Researcher: How does an antibody grip a site with so few side chains to hold? On this sulfur transfer protein from the Terrabacteria group, a largely hydrophobic strand runs into a glycine-rich tail that offers little but backbone.

The target is: MNLIINGEQKIINANSQVANLAIVIKELGFNPKLIVVEFNGLILSPQVWETQEVRDGDILEIVTIVGGGC

The starting antibody Fv is: VH: EVQLVESGGALVQPGRSLRLSCAASGFEFIIFAMHWVRQAPGKGLEWVSGIKGVGGDTGYADSVKGRFTISRDNAKNSLYLQVNSLRAEDTALYYCVKPHTVAIINGIIGEEGSYWGQGTLVTVSS VL: DIVMTQFPLSLPVTPGEPASISCRSSQSVLDDEGYILLDWYLQKPGQSPQLLIYLASKRASGVPDRFSGSGSGTDFTLKISRVEAEDVGVYYCMQDLGKVTFGQGTRLEIK

Computed backbone of the complex, before any changes:
Amino acid sequence: MNLIINGEQKIINANSQVANLAIVIKELGFNPKLIVVEFNGLILSPQVWETQEVRDGDILEIVTIVGGGC
Amino acid sequence: EVQLVESGGALVQPGRSLRLSCAASGFEFIIFAMHWVRQAPGKGLEWVSGIKGVGGDTGYADSVKGRFTISRDNAKNSLYLQVNSLRAEDTALYYCVKPHTVAIINGIIGEEGSYWGQGTLVTVSS
Amino acid sequence: DIVMTQFPLSLPVTPGEPASISCRSSQSVLDDEGYILLDWYLQKPGQSPQLLIYLASKRASGVPDRFSGSGSGTDFTLKISRVEAEDVGVYYCMQDLGKVTFGQGTRLEIK
């Protein structure tokens, strides 16, 4: 599928059975513990990534956060 | 301009409860973790609790675990600390803290500063 | 928990002279991306703490270049090349890899 990731078009070969946001994040090589994800203009918490379907043309903004604890 | 304004500190007896509040402004509150840090009179800094912006994951110092509860209301840009079963050793100035963070997008590094409020005083005395 | 140990705890300094403060962590403060999550704060008398150094060695905005940080592994140092009267206060090292912990503080005074 074709996605727009941080303003760049990327082709993602997601798992053939289900393409959810958690799978896409893993395929992109991000550390899920260190990122904030905006999906089609909406900041989504990690708890919903496994249930958020990802489709061709979706727009992701992904920021890696260093420091700040917790 | 970033501002953090704490409130809710008081003089209370042991075993009582308080709710501390922090009104935040001047930054995108939902993105950042927030912390409570306390300082007993004449003593050093002690981290109390933290909460992530998205997802709401929380952390607690062992000294307060089970007695204190951190929360946030992202619509109101507000951070809270429910402090229950207060003890004399909880006497301190409680700071609301936005931590320093480094944000990375495609290898490009942005910096967000650390900001501390003026603190709200909790005194626990018999 | 990561224990942060500072020394000295008290540091009287003649104005214009250098100062050095050490901080030791009980374990590594590297995150998964290889960043050293070690900060230095100054609390001036009657004020809230302010950030001086982040990522062990980077000066925060507005911090004079007489302040520098260094170190790796578990051993970190804050240096002031030429102490001024405005530098008095308590210096804290801090790690924020997960739970946040502070050093005990180093009180810098003009003698």

Modeller: Every structure, gain, loss and tie described here is an estimate from computation, not a measurement. H: and L: mark the antibody's heavy and light chains, and target residues have no prefix. Numbering is sequential along each chain. Each trial is built on and compared with the reference, the best design so far.

Researcher: What does H:Asp57 to Ser do?

Modeller: Predicted binding is essentially unchanged, so the starting design remains the reference. In CDR-H2, the aspartate only grazes Gln47 and Cys70, and serine keeps just the Cys70 contact. H:His35 also stops packing against Cys70, at no evident cost.

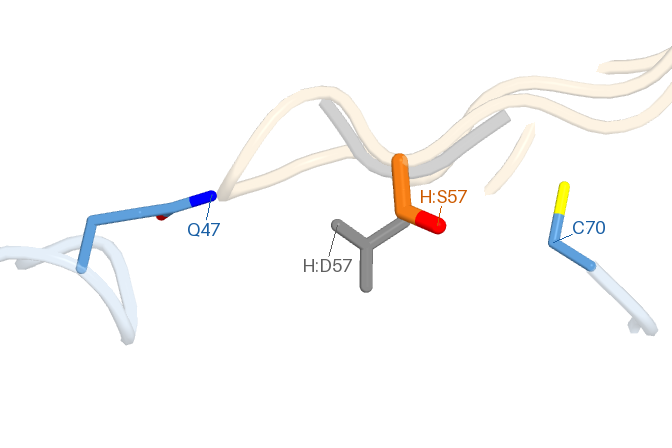
H:Asp57 to Ser near Gln47 and Cys70, with the old side chain gray, the new one orange and target residues blue. The close-ups each come from a single predicted structure, whose polar contacts are dashed; the text follows the consensus of the predictions, so the two can differ.

Researcher: And L:Ile36 to Glu?

Modeller: It ties with the reference by the score and is not kept. Neither side chain at this CDR-L1 position holds a lasting contact with the target, which may be why adding a charge matters so little.

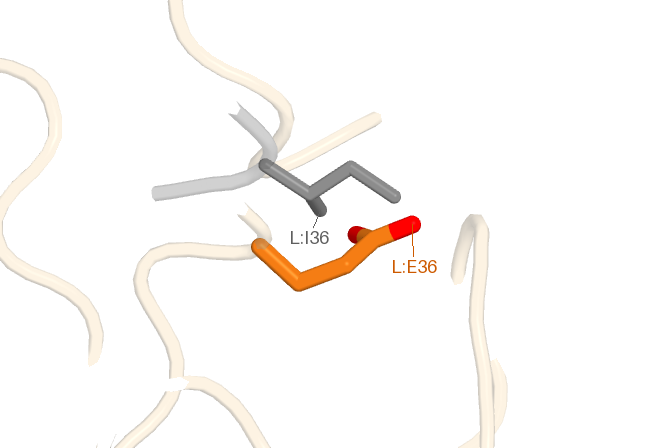
L:Ile36 to Glu, with no target residue close enough to draw.

Researcher: How does H:Ala103 to Ile fare?

Modeller: The mutant is predicted to bind more tightly and becomes the reference. This CDR-H3 alanine only skims the strand residues Val63, Thr64 and Ile65, whereas isoleucine settles against Val63. The larger side chain probably buries hydrophobic surface that a methyl group cannot cover.

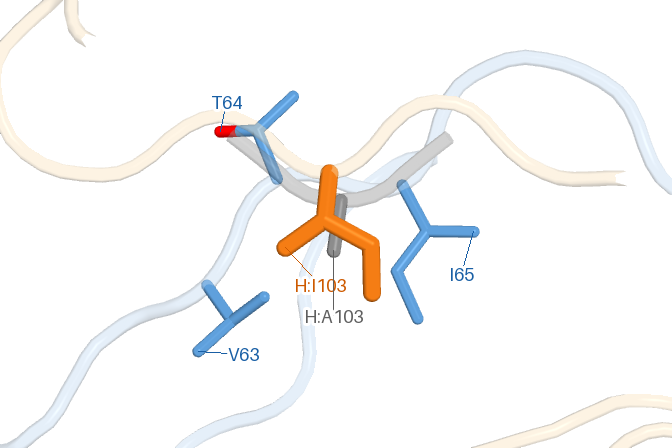
H:Ala103 to Ile beside Val63, Thr64 and Ile65.

Researcher: What about H:Thr101 to Leu, in the same loop?

Modeller: Predicted binding is reduced, so threonine stays. It rests against Ile65, while leucine reaches both Ile65 and Gly67. Those contacts do not explain the loss, though a compact, beta-branched residue may better suit the loop's shape here.

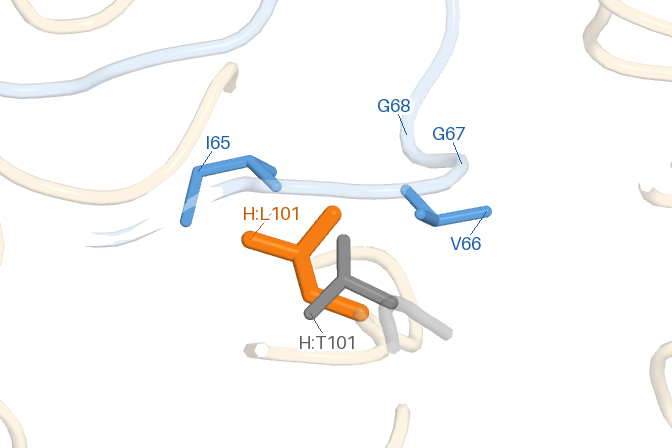
H:Thr101 to Leu with Ile65, Val66, Gly67 and Gly68.

Researcher: What comes of pairing H:Ile105 to Lys with H:Asn106 to Gly?

Modeller: The pair is superior by the score, and both mutations are carried forward. Lysine preserves isoleucine's packing against Asn6 and Val63 and also meets Glu61, forming a salt bridge. Its hydrocarbon stem and charged tip suit a hydrophobic patch beside an acid. H:Asn106 lightly touches Asn6 and Glu8, and glycine brushes only Asn6. The salt bridge is a plausible contributor, but this trial cannot divide the credit.

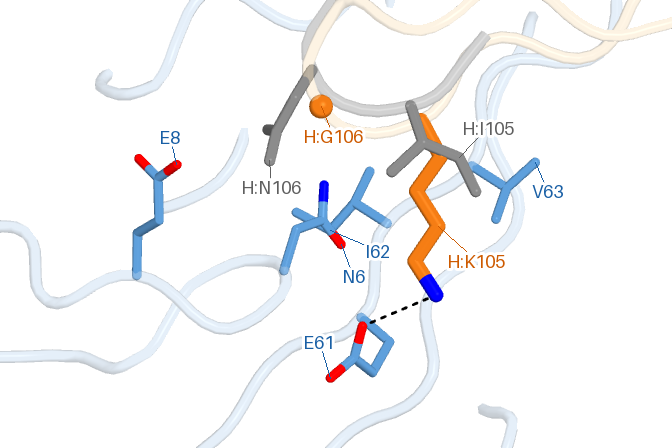
H:Ile105 to Lys and H:Asn106 to Gly, with Asn6, Glu8, Glu61, Ile62 and Val63.

Researcher: What happens with H:Glu112 to Tyr?

Modeller: Predicted binding stays about the same, and the reference stands. Neither residue engages the target steadily from this part of CDR-H3. Elsewhere, H:Val102 gains packing against Val66 without a clear benefit.

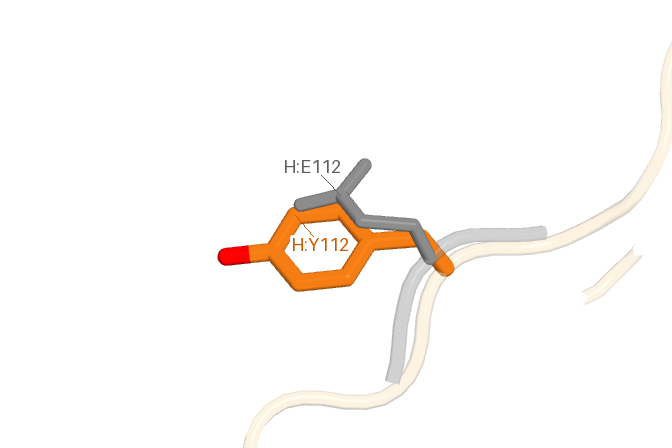
H:Glu112 to Tyr, with no target residue in drawing range.

Researcher: And H:Val102 to Leu?

Modeller: This design is predicted to bind far more weakly and is dropped. The valine's backbone hydrogen-bonds to that of Val66. With leucine, the complex cannot be modelled reliably, so its contacts are unknown. Valine favors an extended backbone, and a longer side chain without beta branching might disturb the pairing or crowd its neighbors.

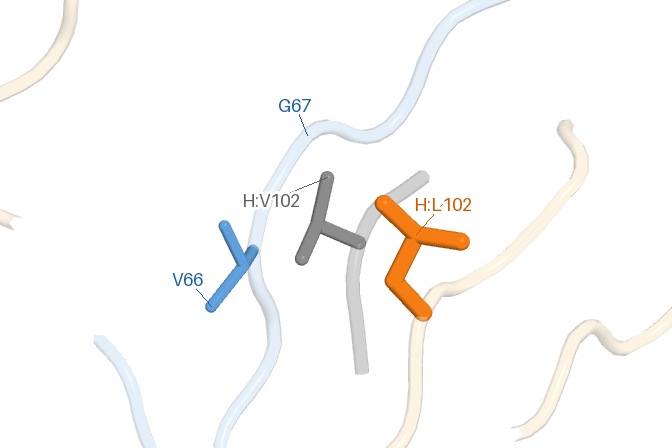
H:Val102 to Leu near Val66 and Gly67.

Researcher: How about H:Gly106 to Asn together with L:Asp96 to Glu?

Modeller: The combination is inferior by the score, and neither mutation is kept. The restored asparagine lies against Asn6 and hydrogen-bonds to it, including to its backbone. In CDR-L3, glutamate retains aspartate's contact with Gly67 and its hydrogen bonds to the backbones of Gly68 and Gly69, but loses the packing against Gly68. The longer acid may fit the tail less well, although either mutation could be responsible.

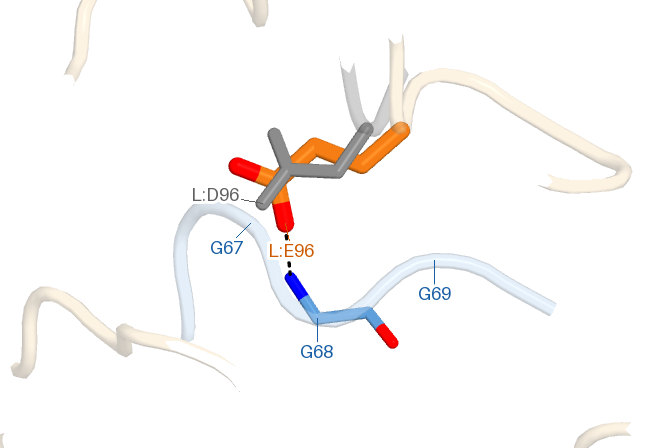
L:Asp96 to Glu alongside Gly67, Gly68 and Gly69.

Researcher: What is the effect of H:Gly50 to Leu?

Modeller: It reduces predicted binding, so glycine remains. A faint contact from this CDR-H2 position shifts from Cys70 to Gly69. Packing is lost between L:Asp96 and Gly68, and between H:Ile103 and Ile65, its partner in the current reference. The added bulk probably nudges the tail out of place.

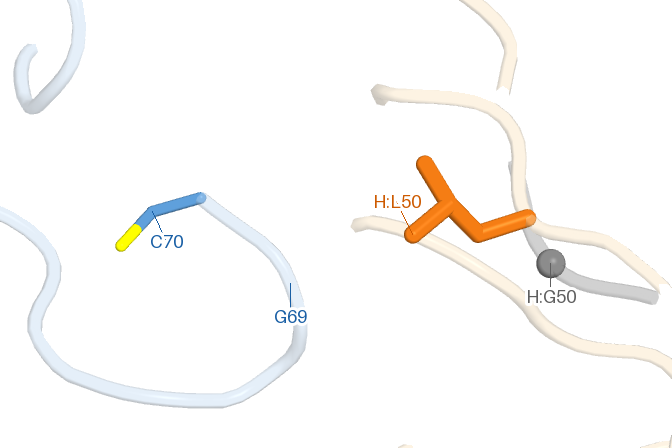
H:Gly50 to Leu near Gly69 and Cys70.

Researcher: And H:Gly113 to Pro?

Modeller: Predicted binding is improved, making this the reference. Neither residue makes a persistent target contact, so the interface offers no direct explanation. Proline restricts the backbone where glycine leaves it flexible, and it might steady CDR-H3 in a suitable shape.

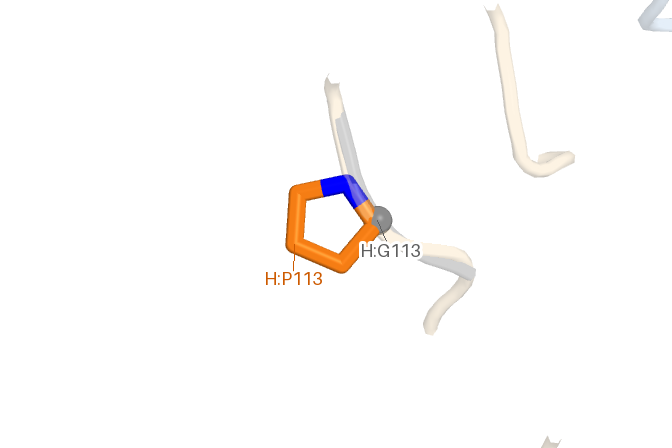
H:Gly113 to Pro, with no target residue near enough to show.

Researcher: Where does H:Pro99 to Leu come out?

Modeller: It is predicted to bind more tightly, and leucine joins the reference. Both residues sit against Gly68, but neighboring H:His100 now forms a main-chain hydrogen bond with that glycine. Replacing proline may let CDR-H3 adjust to meet the tail while keeping a nonpolar contact.

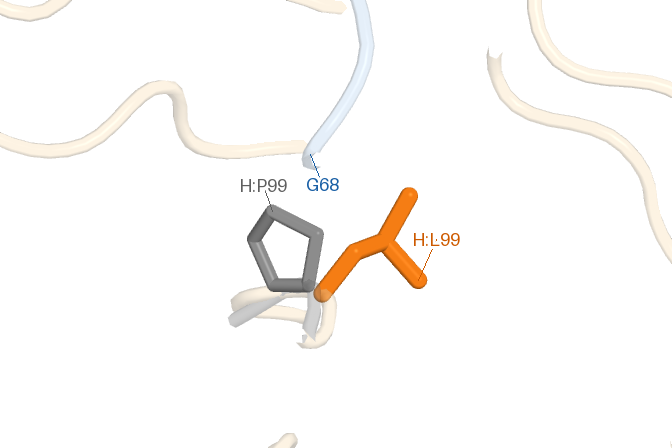
H:Pro99 to Leu beside Gly68.

Researcher: What does L:Asp31 to Leu change?

Modeller: By the score it is about level, so aspartate is retained. This CDR-L1 position trades a glancing contact with Val66 for packing against Leu34. L:Glu33 gains a hydrogen bond to Asn31, while H:Ile103 loses its packing against Ile65. These changes may offset each other.

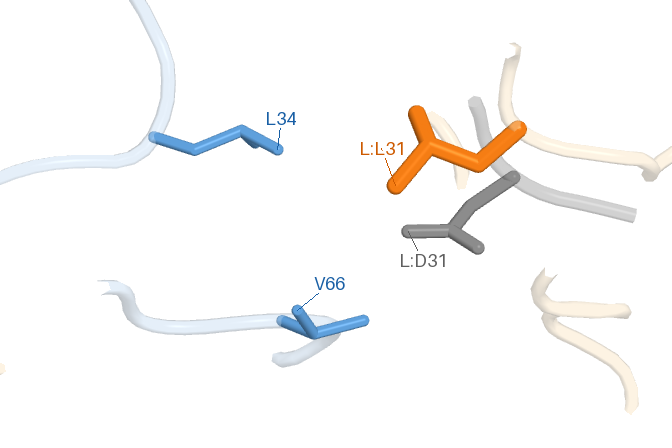
L:Asp31 to Leu with Leu34 and Val66.

Researcher: How does H:Leu99 to Arg compare?

Modeller: Predicted binding is sharply reduced, and leucine stays. Arginine still lies against Gly68, but the light chain loses part of its hold on the tail. L:Leu37 no longer packs against Gly67, and L:Asp96 loses its Gly68 packing and its backbone hydrogen bond with Gly69. A long, charged side chain is probably hard to accommodate where both chains close around the tail.

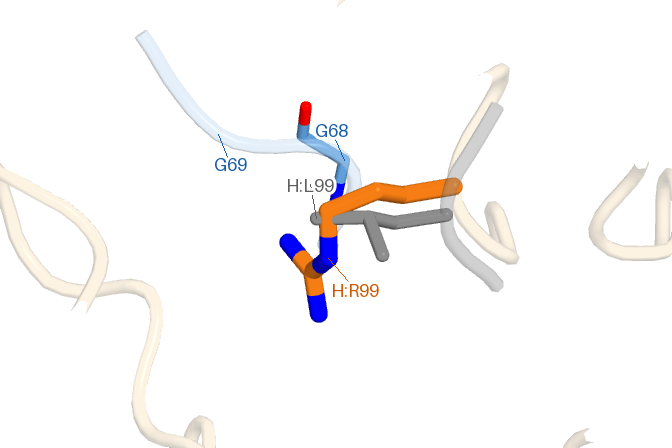
H:Leu99 to Arg near Gly68 and Gly69.

Researcher: What about H:Gly50 to Val?

Modeller: The variant is predicted to bind more weakly and is set aside. As with leucine, the light contact moves from Cys70 to Gly69. H:Val54 gains packing against Ile43, but H:His35 loses it against Gly69, as does L:Asp96 against Gly68. The hydrogen bond from H:Lys52 to the Lys33 backbone also disappears. Both substitutions suggest that the tail needs the room glycine leaves.

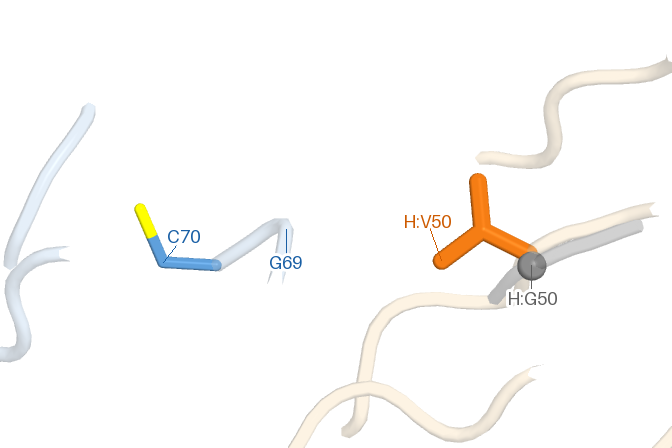
H:Gly50 to Val beside Gly69 and Cys70.

Researcher: And H:Ile103 to Leu?

Modeller: There is no appreciable change in predicted binding, so isoleucine remains. It rests against Ile65, whereas leucine leans toward Val63. Either bulky aliphatic residue seems able to cover part of this hydrophobic face.

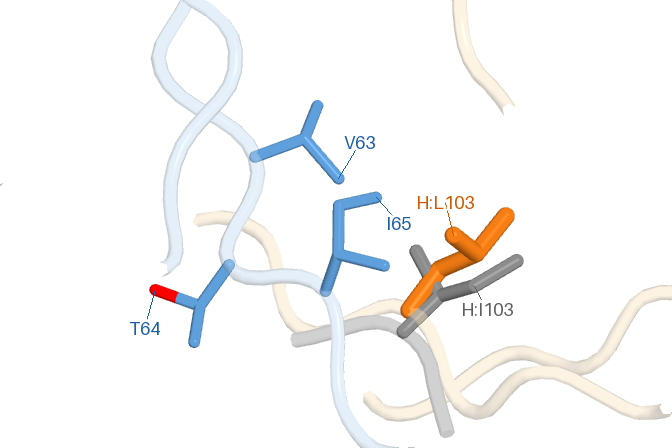
H:Ile103 to Leu with Val63, Thr64 and Ile65.

Researcher: Which design is best overall?

Modeller: The one combining H:Pro99 to Leu, H:Ala103 to Ile, H:Ile105 to Lys, H:Asn106 to Gly and H:Gly113 to Pro, all in CDR-H3. It is predicted to bind far more tightly than the start, and its interface is modelled with confidence.

Its sequence is: VH: EVQLVESGGALVQPGRSLRLSCAASGFEFIIFAMHWVRQAPGKGLEWVSGIKGVGGDTGYADSVKGRFTISRDNAKNSLYLQVNSLRAEDTALYYCVKLHTVIIKGGIIGEEPSYWGQGTLVTVSS VL: DIVMTQFPLSLPVTPGEPASISCRSSQSVLDDEGYILLDWYLQKPGQSPQLLIYLASKRASGVPDRFSGSGSGTDFTLKISRVEAEDVGVYYCMQDLGKVTFGQGTRLEIK

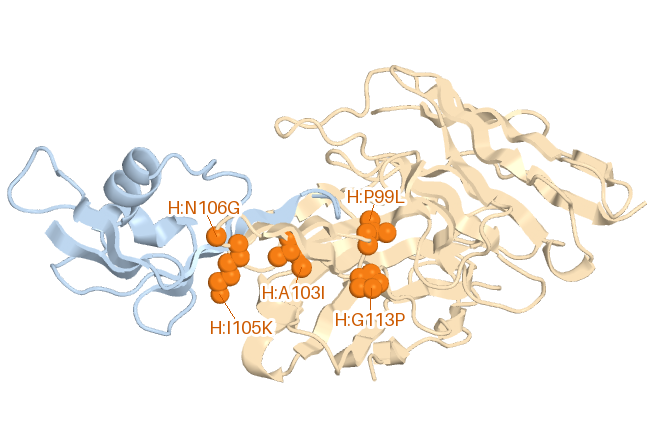
The whole final complex, with the target pale blue, the antibody pale orange and side chains that differ from the start as orange spheres.

Researcher: What does this target want from a binder?

Modeller: The predictions favor backbone recognition along the strand and tail. H:Ile104, H:Val102 and H:His100 pair with the main chain of Thr64, Val66 and Gly68, while L:Asp96 and L:Gly98 continue onto Gly69 and Cys70. H:His35 also hydrogen-bonds to the tail.

Around that pairing, they favor nonpolar leucine at H:99, compact threonine at H:101, valine at H:102 and a bulky aliphatic side chain at H:103. They also prefer lysine at H:105, reaching Glu61, together with glycine at H:106, and proline at H:113 away from the target.

They argue most strongly against arginine at H:99 and leucine at H:102, and also against bulk at H:50. Lengthening L:Asp96 is suspect, though untested alone. Extra contacts are not enough in these predictions: added bulk appears useful only where it leaves the glycine tail room to keep its packing and hydrogen bonds.